A minibinder for a Glutamicibacter glutaredoxin domain-containing protein

The binder covered a surface made of a β-sheet, one face of a neighbouring helix and the loops around them, on a glutaredoxin domain-containing protein from Glutamicibacter. It was an 88-residue, three-helix minibinder, and its first helix made most of the contacts. Every structure, and every verdict on binding, was computed rather than measured.

The target sequence, possibly one domain of the protein: MNVTVFTTTSCQKCRITKRKLDDAKIPYATIDASTKENEPLAAAIRARAEELNTPAEMPYVTVYDEHNVLIADWFSFRPDLINEHILEAN

The starting binder: NNFISASKARIAIFIYNQAPHLIQEYFKKYGLDKLSESKQEEFVKESFVNAGKLVLKLKSSSKKEFDREEIISEIKKILDSVLKKVLQ

Computed backbone of the complex, before any changes:
């Protein structure tokens, strides 16, 4: 299982999301989507929010399986989805 | 199923999801934590710069789908090239 948390500057919901994962001892990667070198990523995240018909409210979280297939992705702080797709799947 | 849709969002999200994990593998494999902080930062930053270029290249492609393993191979080629530059 491969968990990634995409963040932006001054993001309280990002900090809370990371804290919940840290408390559960879940390994994850963090990517700052606000950097200049990551502008193509920031654009893709906005396009994904439009695809999901939801505001692009950070963080953006992705869960991939061991075959690099996307299991779930969501925006904002979603403890329900963390529990369902990360904690209970593990 | 090794293929992902050529949609703009899915390609970029996949590449940017894979890049930090592959960068971490390179740190472990080549002992990059022993480089100066400046060189470590250069490796990471340039790797993400080139990952973004790969996204833009694939976004302009006429392909409908991409092989996940082929994309991972392209990211590894990027990391090899950046590493050579950092180590010279």
């Amino acid at each position: 299982m491969n968990v990634t948390v995409f963040t932006t500057t001054s993001c309280q919901k990002c900090r809370i999301t990371k804290r919940k994962l840290d408390d559960a001892k879940i390994p994850y990667a963090t990517i700052d989507a606000s950097t200049k070198e990551n502008e193509p990523l920031a654009a893709a995240i906005r396009a994904r929010a439009e695809e999901l018909n939801t505001p692009a409210e950070m963080p953006y979280v992705t869960v991939y399986d061991e075959h690099n297939v996307l299991i779930a992705d969501w925006f904002s702080f979603r403890p329900d989805l963390i529990n369902e797709h990360i904690l209970e799947a593990n | 199923n090794n293929f992902i849709s050529a949609s703009k969002a899915r390609i970029a999200i996949f590449i940017y999801n894979q890049a930090p994990h592959l960068i971490q593998e390179y740190f472990k494999k080549y002992g990059l934590d022993k480089l100066s902080e400046s060189k470590q930062e250069e490796f990471v930053k340039e790797s993400f710069v080139n990952a973004g270029k790969l996204v833009l290249k694939l976004k302009s492609s006429s392909k409908k789908e991409f092989d996940r393993e082929e994309i991972i191979s392209e990211i590894k080629k990027i990391l090899d090239s950046v590493l050579k530059k950092v180590l010279q």

Residues belong to the binder unless identified as the target's.

1. The predicted effect of Y16F/F48S was much weaker binding than the starting design's. On helix 1, Y16 had hydrogen-bonded to the backbone of target E37 and rested against target N38 and L41; phenylalanine kept only L41. On helix 2, serine gave up F48's contact with target I31. Both positions lost contacts, so neither could be blamed alone.

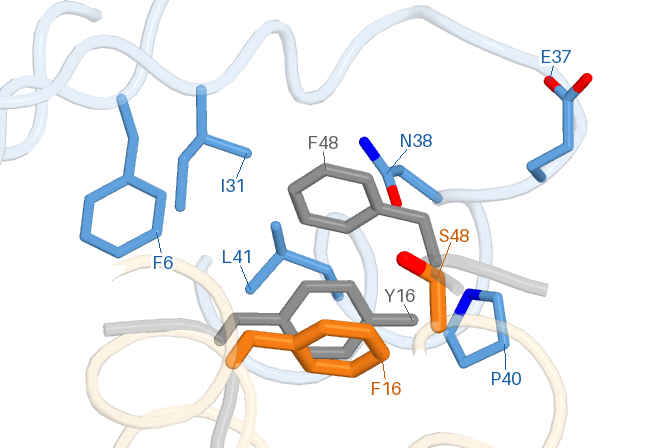
Y16F/F48S beside target F6, I31, E37, N38, P40 and L41, with old side chains gray, new ones orange and target residues blue. These views use one predicted model apiece and draw its polar contacts as dashes; the discussion ignores those that don't recur across predictions.

2. The binder carrying Y16A was predicted to underperform the starting design. Alanine touched target F6 and L41 but no longer reached target E37 or N38, and A9 lost its contacts with the target helix. Tyrosine's size probably helped it span this patch.

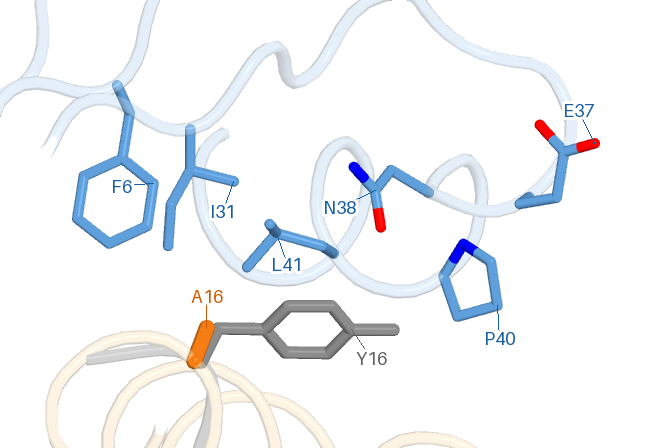
Y16A with target F6, E37, N38 and L41.

3. For the A9M/R68Y mutant, the predicted strength of binding shrank. On helix 1, methionine added target A44 to alanine's contacts with target A47 and R48. On helix 3, tyrosine stayed against target N68 but lost arginine's hydrogen bond to its backbone. That loss may have outweighed the added packing, though the edits were not separated.

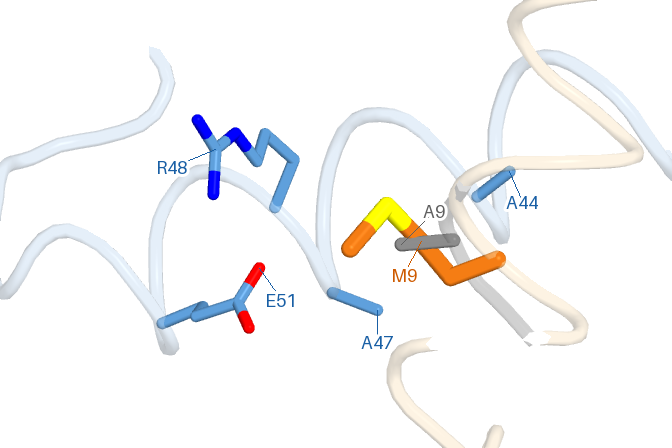
A9M with target A44, A47, R48 and E51.

4. In the presence of Q18I/R68K, modelled binding appeared greatly diminished. Isoleucine, whose side chain cannot hydrogen-bond, merely touched target N68 where Q18 on helix 1 had bonded to it. Lysine kept the bond to that residue's backbone but lost arginine's packing, and Y16 let go of target E37 and N38. A looser hold on both target loops may explain the drop.

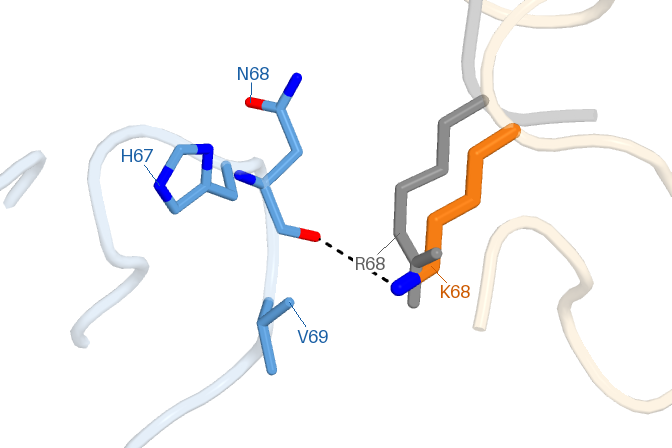
R68K with target H67, N68 and V69.

5. The expected effect of A9E was weaker binding. Glutamate might have paired with target R48, but it lost alanine's contact there and lay against target A44 and A47. A charge beside two methyl groups was probably a poor fit. The starting binder remained the best design so far.

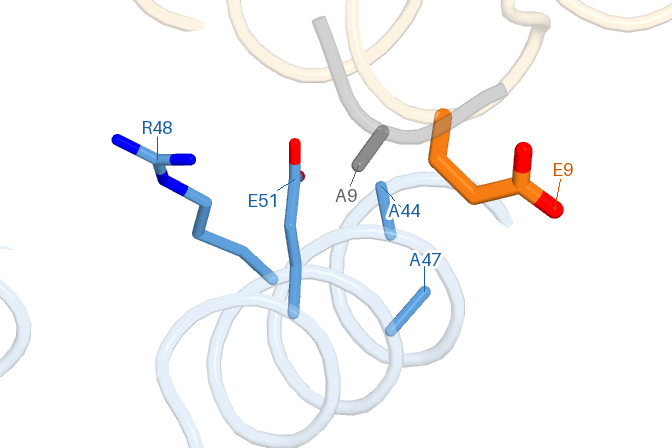
A9E with target A44, A47, R48 and E51.

6. The binder carrying I13T/L56I fell far short of the starting design in predicted binding. I13, on helix 1, had nestled against target R48 and Y60, and L56, on helix 2, against target P40. The mutant could not be placed reliably, leaving no new contacts to interpret. A smaller, more polar residue in the middle of the interface was a plausible cause, but L56I could have contributed.

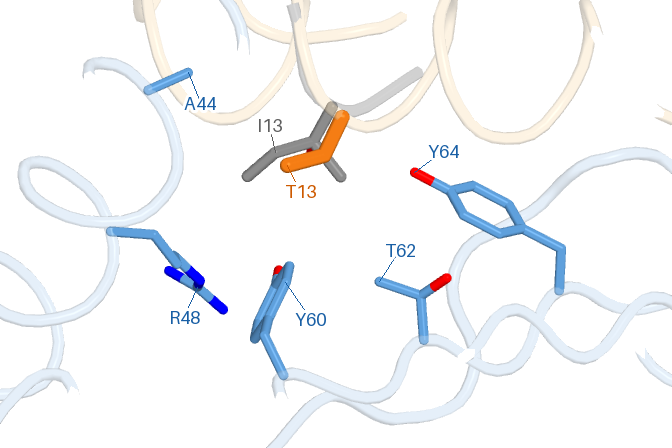
I13T with target A44, R48, Y60, T62 and Y64.

7. For the R10L mutant, the predicted strength of binding grew. R10, on helix 1, had held its positive charge near target R48. Leucine instead packed against target R48 and L70, probably trading repulsion for nonpolar contact. S7 gained a hydrogen bond to target E51, while Y16 lost its bond to target E37 and P20 its contact with target A29. R10L was carried forward.

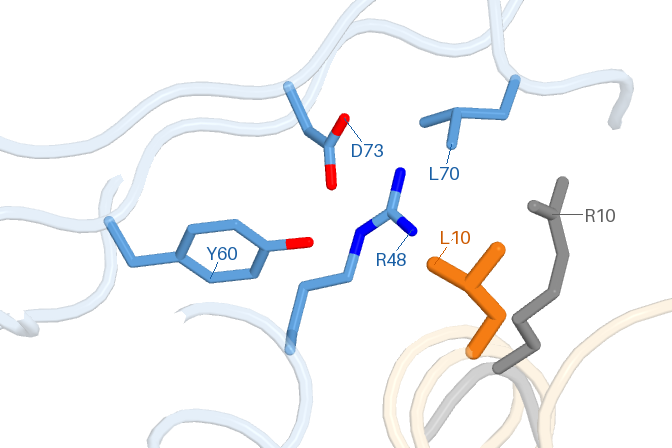
R10L with target R48, Y60, L70 and D73.

8. With N17A/H21K added on helix 1, modelled binding appeared enhanced. Alanine gave up asparagine's hydrogen bonds to target T4 and T62, stayed against target Y64 and bonded through its backbone to target N2. Lysine only grazed target N2, where histidine had packed, and P20 regained target A29. Perhaps a small residue seated the helix better on the sheet, but the credit belonged to the pair, and both edits were kept.

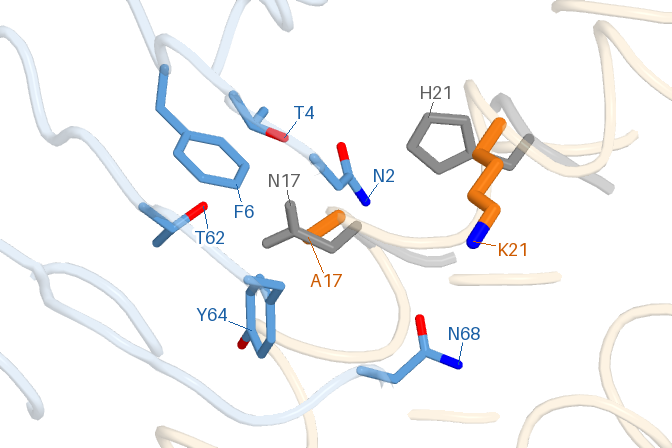
N17A/H21K with target N2, T4, T62, Y64 and N68.

9. The predicted effect of F48H was weaker binding than in the best design so far. The more polar histidine found no lasting partner where phenylalanine had covered target I31, and Y16 slipped off target N38. Although K21 gained a hydrogen bond to target N68, the hydrophobic contact seemed to matter more.

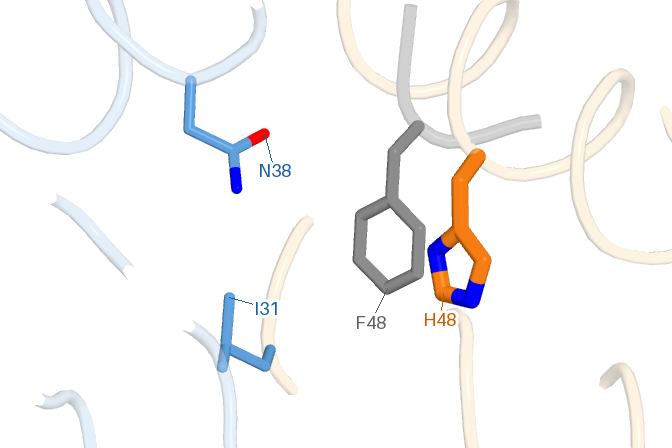
F48H with target I31 and N38.

10. The binder carrying R68K roughly matched the best design so far in predicted binding. Lysine, also a long hydrogen-bond donor, preserved the packing and backbone bond at target N68, losing only target V69. This cast suspicion on Q18I in the fourth mutant, although the background differed. Arginine stayed.

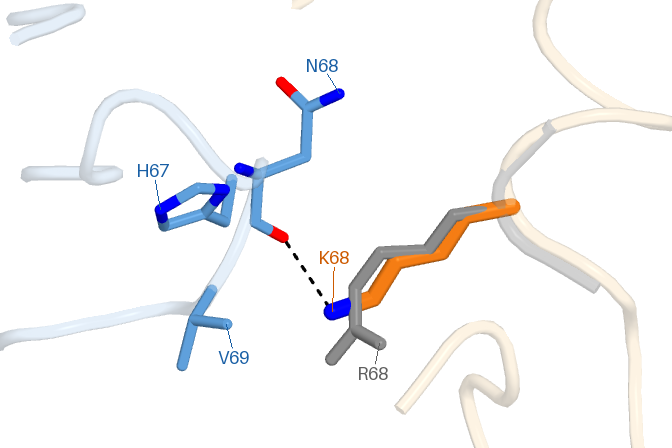
R68K with target H67, N68 and V69.

11. For the P20G mutant, computed binding strengthened. Glycine only brushed target A29 and I31, where proline had packed, but K21 settled against target N2, and Q24 met target A29 and hydrogen-bonded to the backbone of target Y28. A9 lost target R48, and A17 its bond to target N2. Removing a rigid proline may have let this stretch of helix 1 adjust to the sheet. P20G joined the design.

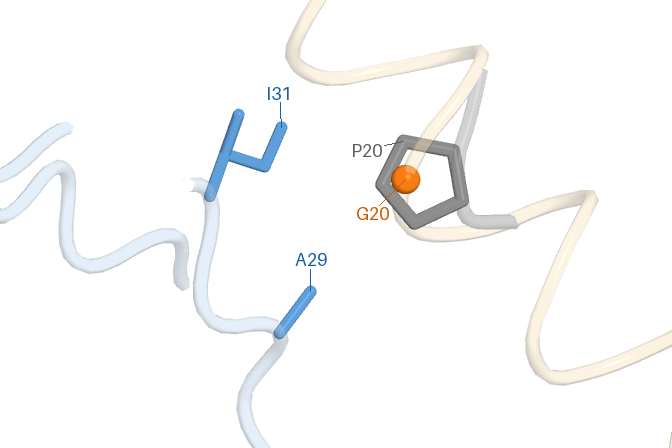
P20G with target A29 and I31.

12. In the presence of K21S, modelled binding appeared essentially unaffected. Lysine had leaned on target N2, whereas the short serine only skimmed target N2 and A29. Neither length nor charge seemed important here, and the edit was not kept.

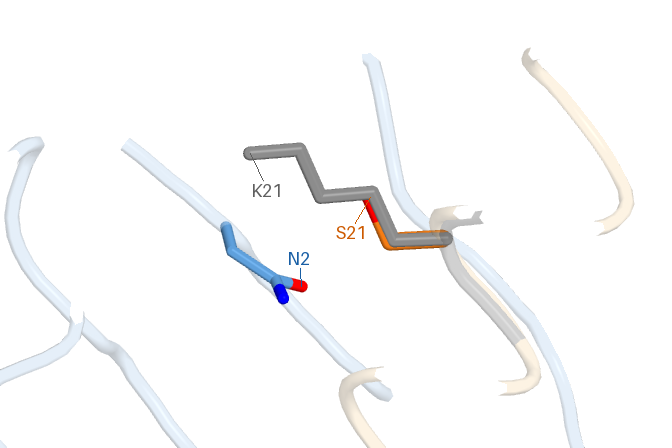
K21S with target N2.

13. K21Y was predicted to leave binding neither stronger nor weaker. Tyrosine took over lysine's contact with target N2, while A9 picked up target R48 and Y16 target P40. The extra contacts brought no evident benefit, again suggesting a tolerant position. Lysine stayed.

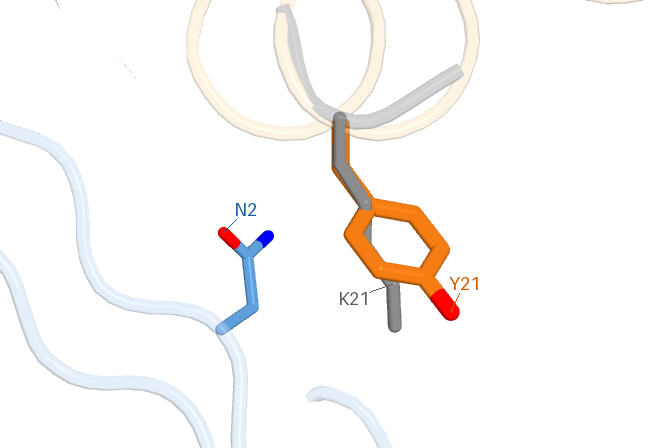
K21Y with target N2.

14. The binder carrying I72S was predicted to bind about as well as the best design so far. On helix 3, isoleucine had scarcely reached target N68, and serine made no consistent contact. Q18 also lost its hydrogen bond to target N68, so that bond alone seemed dispensable. The edit was not retained.

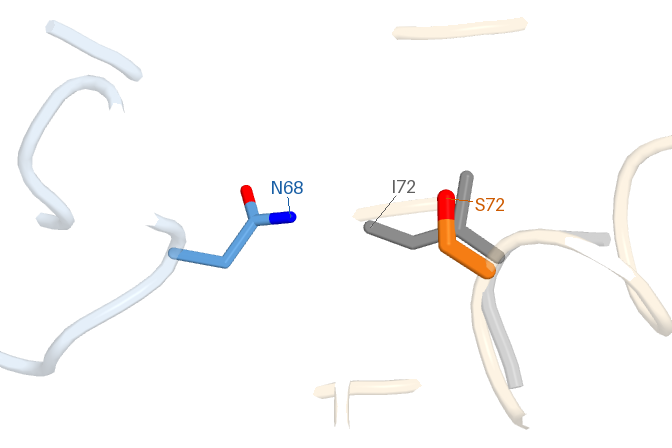
I72S with target N68.

15. For the L10F/F14R mutant, predicted binding fell sharply. Phenylalanine at position 10 kept target L70 but lost target R48. One helical turn along, arginine kept F14's contact with target Y64 but lost target N68. Despite new hydrogen bonds elsewhere, V55 and L56 came away from target P40. Extra bulk and charge may together have disturbed the nonpolar face.

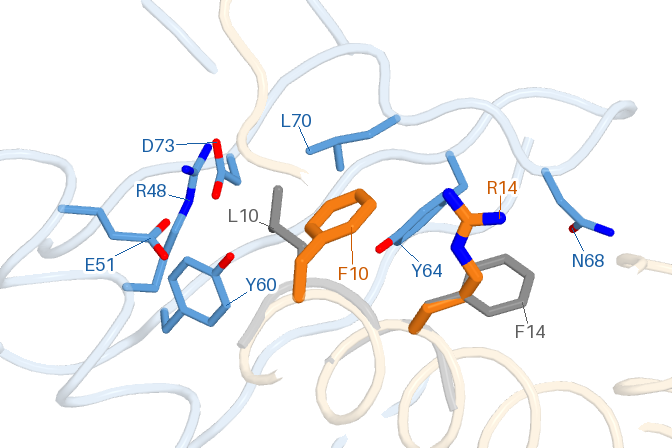
L10F/F14R with target R48, Y64, N68 and L70.

16. In the presence of Y16L/R68K, modelled binding appeared greatly diminished. Leucine kept target L41 but exchanged target N38 for P40, while lysine held target N68 and lost V69. The binder shifted, parting F14 from target N68 and A17 from target Y64. Since R68K alone had been neutral earlier, losing tyrosine was the likelier cause.

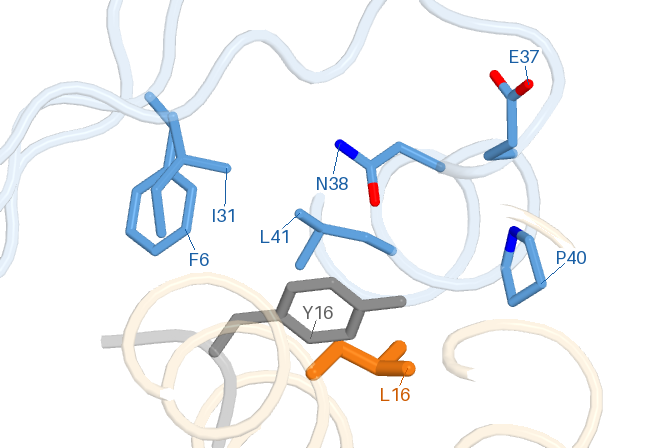
Y16L with target F6, N38, P40 and L41.

The best design overall carried R10L/N17A/P20G/H21K and was predicted to bind far better than the start: NNFISASKALIAIFIYAQAGKLIQEYFKKYGLDKLSESKQEEFVKESFVNAGKLVLKLKSSSKKEFDREEIISEIKKILDSVLKKVLQ

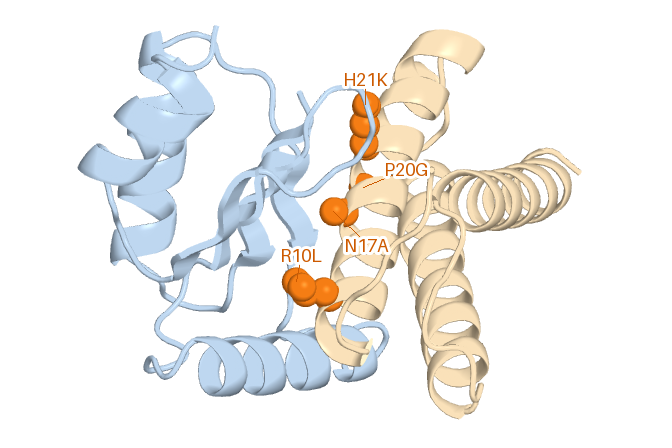
The final complex, with the target pale blue, the binder pale orange and side chains that differ from the start as orange spheres.

So what did this target want? The predictions favored a largely nonpolar face on helix 1: a small A9 against the target helix, leucine at 10 beside target R48 and L70, I13 among target F6, A44, R48 and Y60, F14 on target Y64, and tyrosine at 16 across target N38 and L41. Over the sheet they favored alanine at 17, tested only together with H21K, and glycine at 20, with Q24 reaching the target backbone.

Support came from hydrophobic F48 on target I31, V55 and L56 on target P40, and, at target N68, glutamine at 18 and arginine or lysine at 68. Positions 21 and 72 tolerated change. The predictions argued against a positive charge at 10, glutamate at 9, a polar residue at 48 and replacing Y16. Less certainly, because these came in paired edits, they also disfavored threonine at 13, arginine at 14 and isoleucine at 18.